Student: The target is a SnoaL-like domain-containing protein.

Target sequence: MSSLNSVDVVESFWRDVWNARNPEAVDDYVVEDFVITNAGERIEGRENFKAWIAAFLRQIHDFELEVVETFQNHDGSRVASRWRVHGRNNGVLGTEPDGRPVSFSGIAVWEVREDGKLLHNHVERASWELFRRLNPASA

Starting binder: SSMSSSSSSEYKRIMKNAANFLEMFANEDEKKLVERLRKAIADGDKEEMEKVMEELKKSFRKRNLGMLFFEYQ

Computed backbone of the complex, before any changes:
Amino acid sequence: MSSLNSVDVVESFWRDVWNARNPEAVDDYVVEDFVITNAGERIEGRENFKAWIAAFLRQIHDFELEVVETFQNHDGSRVASRWRVHGRNNGVLGTEPDGRPVSFSGIAVWEVREDGKLLHNHVERASWELFRRLNPASA
Amino acid sequence: SSMSSSSSSEYKRIMKNAANFLEMFANEDEKKLVERLRKAIADGDKEEMEKVMEELKKSFRKRNLGMLFFEYQ
């Protein structure tokens, strides 16, 4: 086996799960006890992760995720991936589904097991900008 | 002390959005908590809003869904 090409794993995950709008494909990529962490808060478990993805995909019409860059450490145990999401609001963050253009960016650092399965996604999203666009200051 | 009326109105809108969002993931017991939250929002009862949000956070964390609260902290 060549050294693990974890960039390919993560980029196919973006393609096959998110851009294909197919949360069931998560089963091919992550371990059963998978974790996603944002700012110290977690979703634990593959089934919870699938449910969160499904809900998120319902909240954004015309969802597209653009991969900006993806790279890995020497042995492929860690992958960093920068991305942008575009679409139209259908209830993001519990807001009224008003069809406005939405976009936000993020950086994910993935922990990858030796066999290519994904263990953990440490994500930071530019959610302040998204929150402000969806909840504009008003009297 | 209280902010301007726009700040109070913004807070209620944010809490209403949180109720809508959390309901998408709520189990049957948590849906009852979401309804208590909606009543507290309608009543302007900040103490009850905070209490119910804390109960929701604890319940969701027990189900490994703590990340859902990041935007509403």

All structures and binding outcomes here are computed predictions, not measurements.

How does Arg13Pro + Leu65Pro fare? Binder Arg13 hydrogen-bonds to the backbone of target Pro136, and binder Leu65 rests against target Ile43 and Asn48.

Tutor: It scores far below the start, which remains the parent sequence, the best design so far. No reliable bound arrangement emerges. Both positions are helical, and proline, lacking a backbone NH, probably disrupts the local structure, though neither change can be blamed separately.

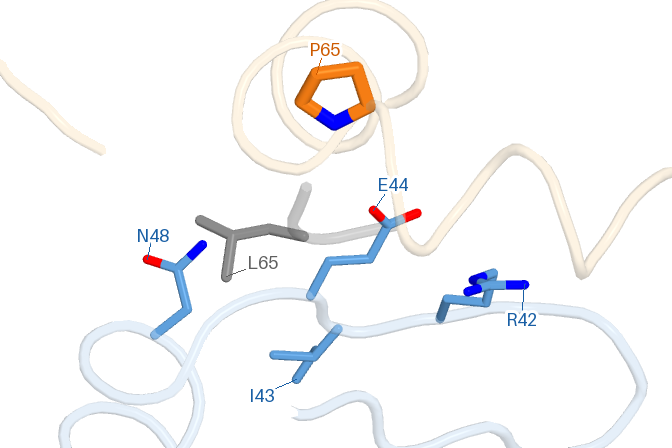
Leu65Pro overlaid on the parent's pose near target Arg42, Ile43, Glu44 and Asn48, with the old side chain gray, the new one orange and target residues blue. The close-ups each come from a single predicted structure, whose polar contacts are dashed; some don't hold up in repeat predictions, and the text doesn't count them.

Student: What about Phe21Tyr, in the binder's first helix, where the ring touches target Gln59 and Leu93?

Tutor: The calculation favors it, and it becomes the parent sequence. Tyrosine touches the same residues. Its hydroxyl may suit the partly polar surroundings, but the contacts don't explain the gain.

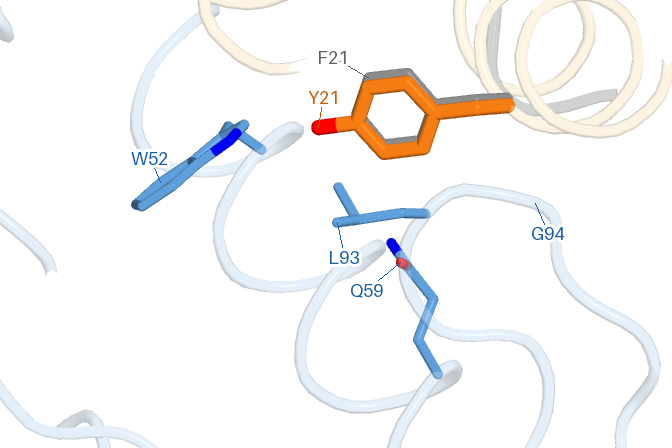
Phe21Tyr with target Trp52, Gln59, Leu93 and Gly94.

Student: One turn along, binder Met24 also lies against target Gln59. What does Met24Gln do?

Tutor: This variant scores above the parent and replaces it. Glutamine hydrogen-bonds to target Arg58 and Gln59, although the benefit could simply come from removing a long, greasy side chain from a polar spot.

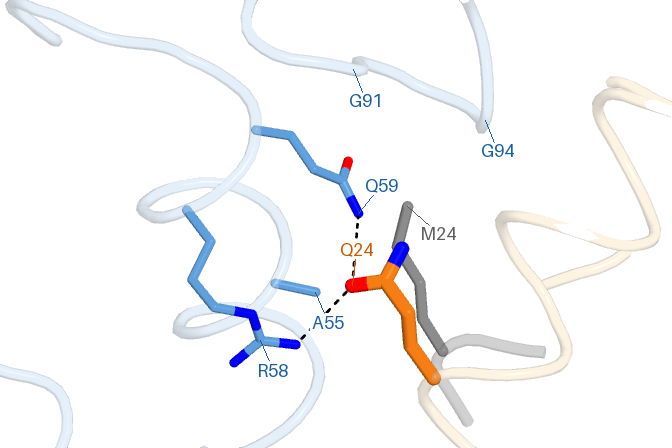
Met24Gln with target Ala55, Arg58 and Gln59.

Student: And Lys16Tyr? That first-helix lysine forms a salt bridge with target Glu96.

Tutor: It is disfavored, so lysine stays. Tyrosine finds no lasting partner, and binder Tyr21 loses contact with target Gln59. Whether either loss causes the drop is unclear.

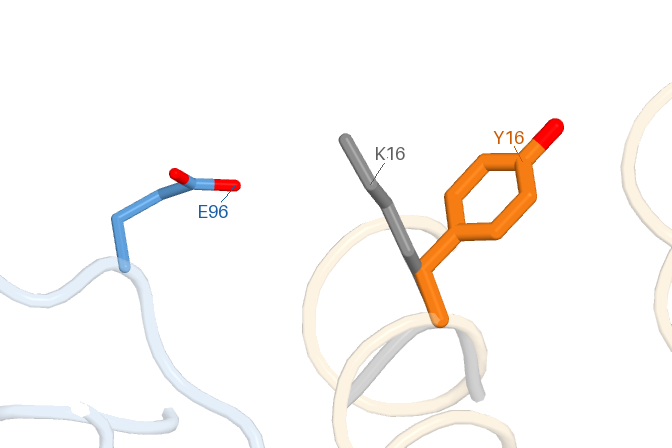
Lys16Tyr with target Glu96.

Student: Binder loop residue Asn64 touches target Glu44 and shares a backbone hydrogen bond with it. Phe70, in the binder's fourth helix, meets target Asn38, Ala39 and Ser127. How does Asn64Gly + Phe70Tyr compare?

Tutor: It scores above the parent, and both changes carry forward. Glycine keeps just the backbone bond, while tyrosine sits against target Ala39. Glycine may let the loop turn more easily, but either change could be responsible.

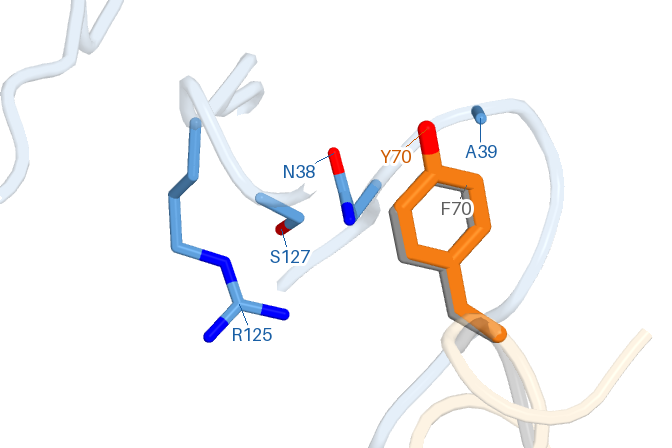
Phe70Tyr with target Asn38, Ala39, Arg125 and Ser127.

Student: What happens with Asn17Tyr + Gly64Tyr? The first-helix asparagine touches target Gly94 and Thr95 and hydrogen-bonds to Asn135; the glycine has that backbone bond to target Glu44.

Tutor: The calculation disfavors the pair. Binder Tyr17 contacts target Gly94, Thr95, Phe131 and Asn135 but lacks the hydrogen bond. Binder Tyr64 keeps its backbone bond and leans on target Glu44. The added contact may not repay a lost polar bond or a less flexible loop.

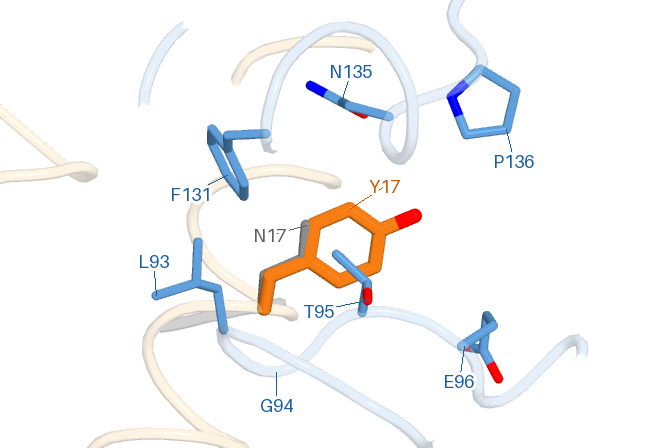
Asn17Tyr with target Gly94, Thr95, Phe131 and Asn135.

Student: Glu71, in the binder's tail, touches target Leu93, forms a salt bridge with Arg125 and hydrogen-bonds to Ser127. What does Glu71Ser give?

Tutor: It scores about level with the parent, which is retained. Serine keeps only the contact with target Leu93, suggesting that those polar bonds add little net benefit, perhaps because water competes for them.

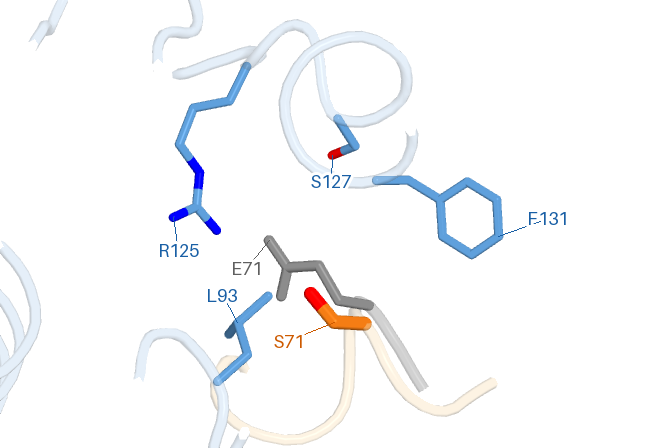
Glu71Ser with target Leu93, Arg125, Ser127 and Phe131.

Student: Leu68, in the binder's fourth helix, only grazes target Ile43 and Trp52. How about Leu68Phe?

Tutor: That is strongly disfavored. The ring presses against both residues and binder Gln73 gains contact with target Glu41, but binder Phe25 loses target Trp52. The bulkier side chain may crowd out an existing aromatic contact.

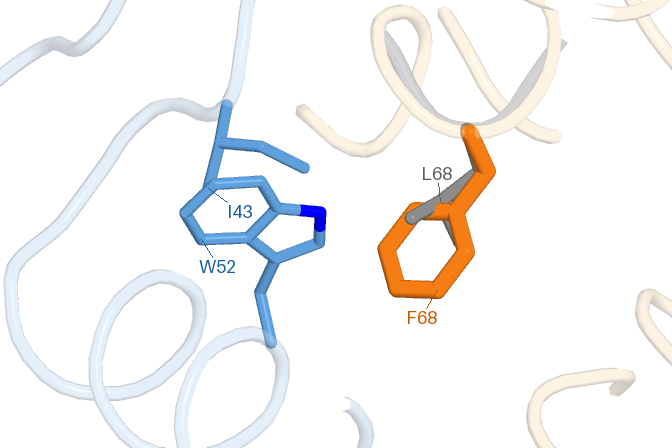
Leu68Phe with target Ile43 and Trp52.

Student: And Tyr70His, where the tyrosine rests on target Ala39?

Tutor: The calculation has no real preference, so tyrosine stays. Histidine touches target Asn38 instead, and either ring seems acceptable here.

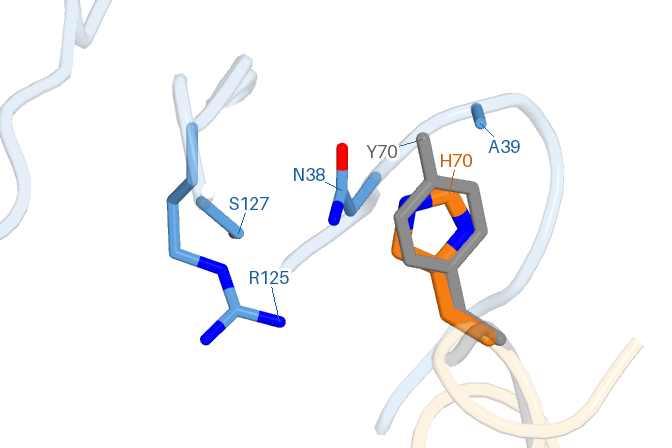
Tyr70His with target Asn38, Ala39, Arg125 and Ser127.

Student: Phe25, in the binder's first helix, covers target Ala51, Trp52 and Ala55. What comes of Phe25Ile?

Tutor: It scores below the parent. Isoleucine retains target Trp52 and Ala55 but misses Ala51, while binder Gln24 settles against target Gln59. A broad, flat ring probably covers this hydrophobic helix face better.

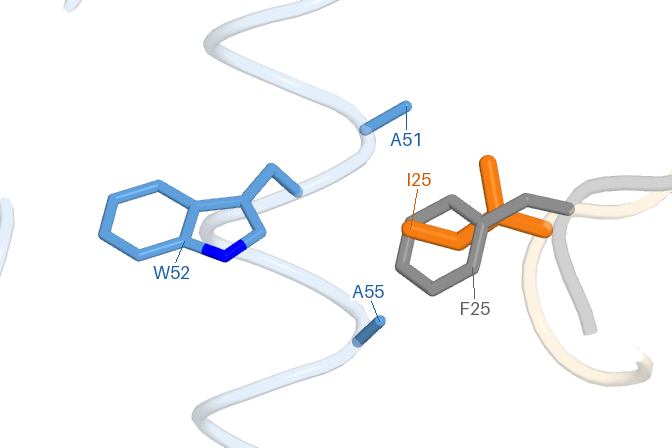
Phe25Ile with target Ala51, Trp52 and Ala55.

Student: What about Leu68Lys + Gln73Met? The leucine brushes target Ile43 and Trp52, and the terminal glutamine just reaches target Glu41.

Tutor: This variant falls far below the parent. Lysine lies against target Ala39 and Glu41, and the new methionine has no stable contact. Binder Met67 also loses its packing against target Ile36, Asn38 and Glu41. A charge beside the hydrophobic patch may shift the binder, though the two changes aren't separated.

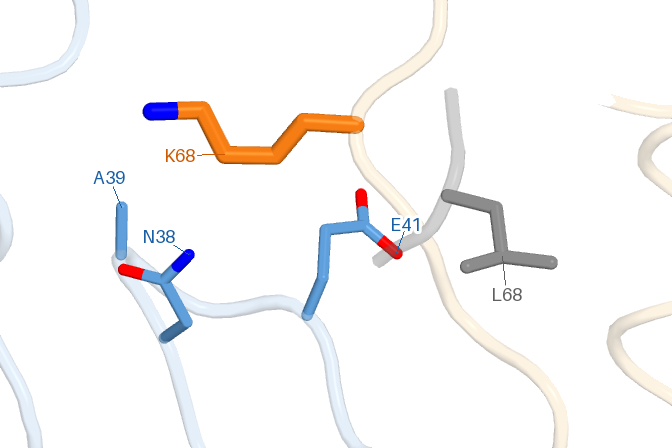
Leu68Lys with target Asn38, Ala39 and Glu41, the parent overlaid on the variant's pose.

Student: Asn20, in the binder's first helix, sits against target Gly94 and hydrogen-bonds to its backbone. How does Asn20Glu do?

Tutor: The calculation strongly disfavors it. Glutamate makes no persistent contact. Binder Arg13 gains a salt bridge to target Glu96, and binder Asn17 bonds to target Gly94 but leaves Thr95. Binder Tyr21 loses target Leu93, and binder Gln24 its bond to target Gln59. Asparagine can donate a hydrogen bond to a backbone carbonyl, as glutamate cannot, which may help position the whole helix.

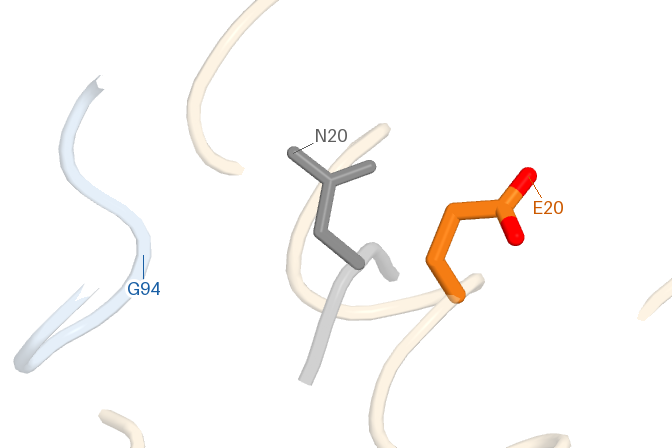
Asn20Glu with target Gly94.

Student: Binder Met67, in the fourth helix, nestles among target Ile36, Asn38, Glu41, Arg42, Ile43 and Trp52, pairing backbones with Arg42. Binder Tyr70 touches target Ala39. What of Met67Asn + Tyr70Asn?

Tutor: Together they score far below the parent. Binder Asn67 keeps the backbone pairing and bonds to target Glu41's backbone, but loses Ile36, Asn38 and Trp52. Binder Asn70 bonds to target Asn38's backbone and touches Glu41, while binder Glu71 loses its salt bridge. The new hydrogen bonds apparently cannot replace the hydrophobic bulk removed at one or both positions.

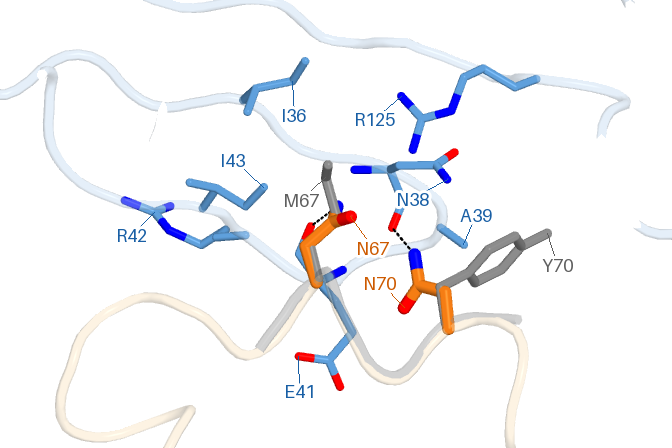
Met67Asn + Tyr70Asn with target Ile36, Asn38, Ala39, Glu41, Arg42 and Ile43.

Student: And Gly64Ile, at the backbone bond to target Glu44?

Tutor: It is heavily disfavored, and the binder can't be placed with confidence. The loop may need a backbone shape that glycine and asparagine adopt readily but a beta-branched residue resists.

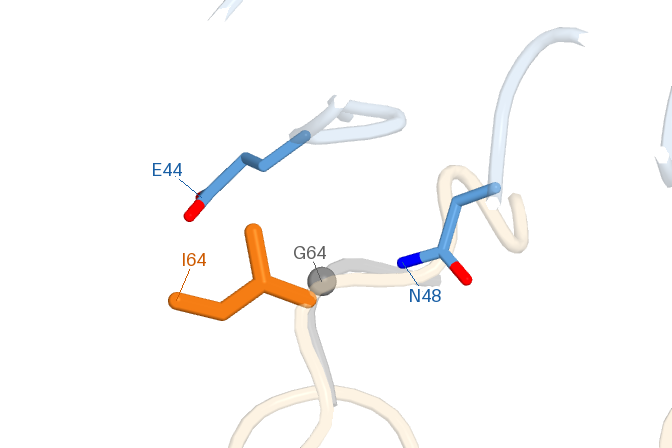
Gly64Ile overlaid on the parent's pose, with target Glu44 and Asn48.

Student: How does Lys16Arg + Glu71Asp compare? The old residues form salt bridges with target Glu96 and Arg125, respectively.

Tutor: It roughly ties with the parent and isn't kept. Arginine has no regular partner, while aspartate retains target Leu93 and the Arg125 bridge but loses Ser127. Unless the changes offset each other, the bridge to target Glu96 looks dispensable, so its loss alone wouldn't explain Lys16Tyr.

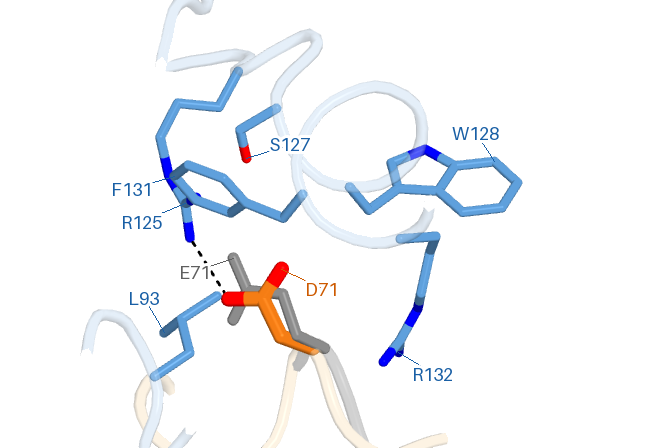
Glu71Asp with target Leu93, Arg125 and Ser127.

Student: In the parent, binder Gln24 hydrogen-bonds to target Gln59. What does Gln24Val do?

Tutor: It scores about the same, and glutamine stays. Valine only skims target Ala55, Arg58 and Gln59, so glutamine's advantage over methionine probably doesn't depend on hydrogen bonding.

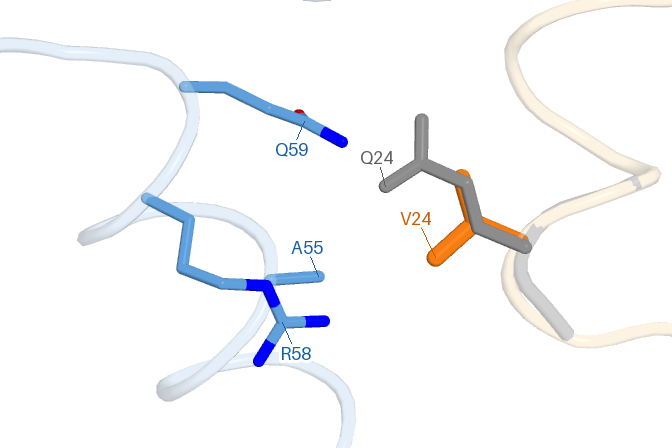
Gln24Val with target Ala55, Arg58 and Gln59.

Student: Tyr72, in the binder's tail, lies against target Leu93 and hydrogen-bonds to its backbone. What about Tyr72Glu?

Tutor: That scores below the parent. Glutamate gives up both interactions and sits near target Glu124, while binder Glu71 loses target Leu93 and the Arg125 bridge. Charge repulsion and the missing ring probably both contribute.

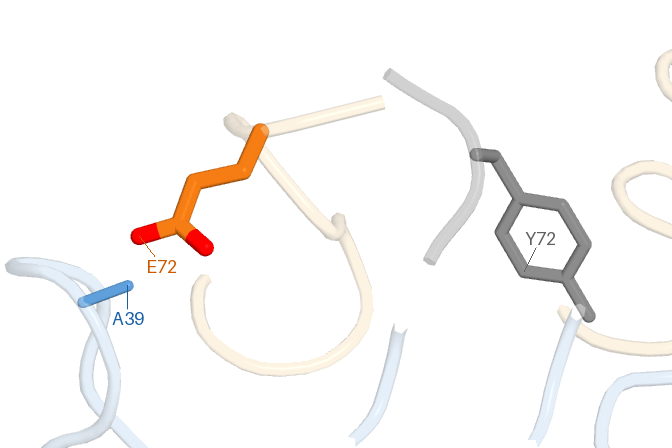
Tyr72Glu with target Ala39, the parent overlaid on the variant's pose.

Student: Which design ranks highest overall?

Tutor: The one carrying Phe21Tyr + Met24Gln + Asn64Gly + Phe70Tyr. It scores far above the start, and its interface is predicted with confidence.

Its sequence: SSMSSSSSSEYKRIMKNAANYLEQFANEDEKKLVERLRKAIADGDKEEMEKVMEELKKSFRKRGLGMLFYEYQ

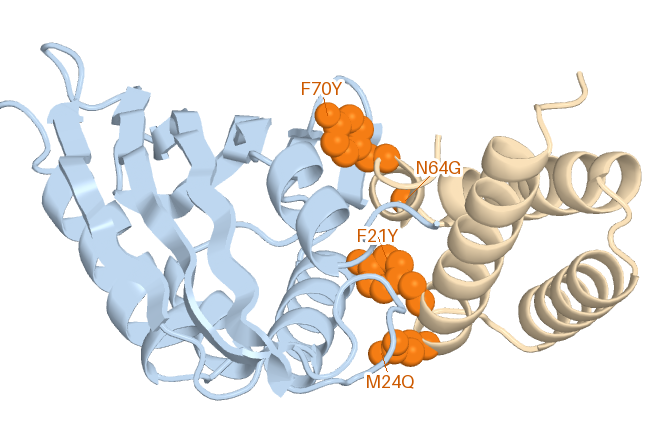
The whole final complex, with the target pale blue, the binder pale orange and side chains differing from the start as orange spheres.

Student: So what does this target want from a binder?

Tutor: The predictions favor hydrophobic cover around target Trp52 and the neighboring strands: an aromatic ring at binder position 25 and, judging from a paired change, methionine at 67. Leucine at 68 is preferred to a bulkier ring and probably to a charge. Binder residues 64, 66 and 67 bond backbone to backbone with target Glu44 and Arg42, and glycine appears to suit 64.

Along the target's Leu93 and Gly94 loop, they favor a short hydrogen-bond donor like asparagine at binder position 20 and tyrosines at 21 and 72. There is more freedom at 24 (glutamine or valine), 70 (tyrosine or histidine) and 71 (acidic or serine).

They argue against glutamate at 20 or 72, tyrosine at 16, isoleucine at 64 and prolines in the contacting helices.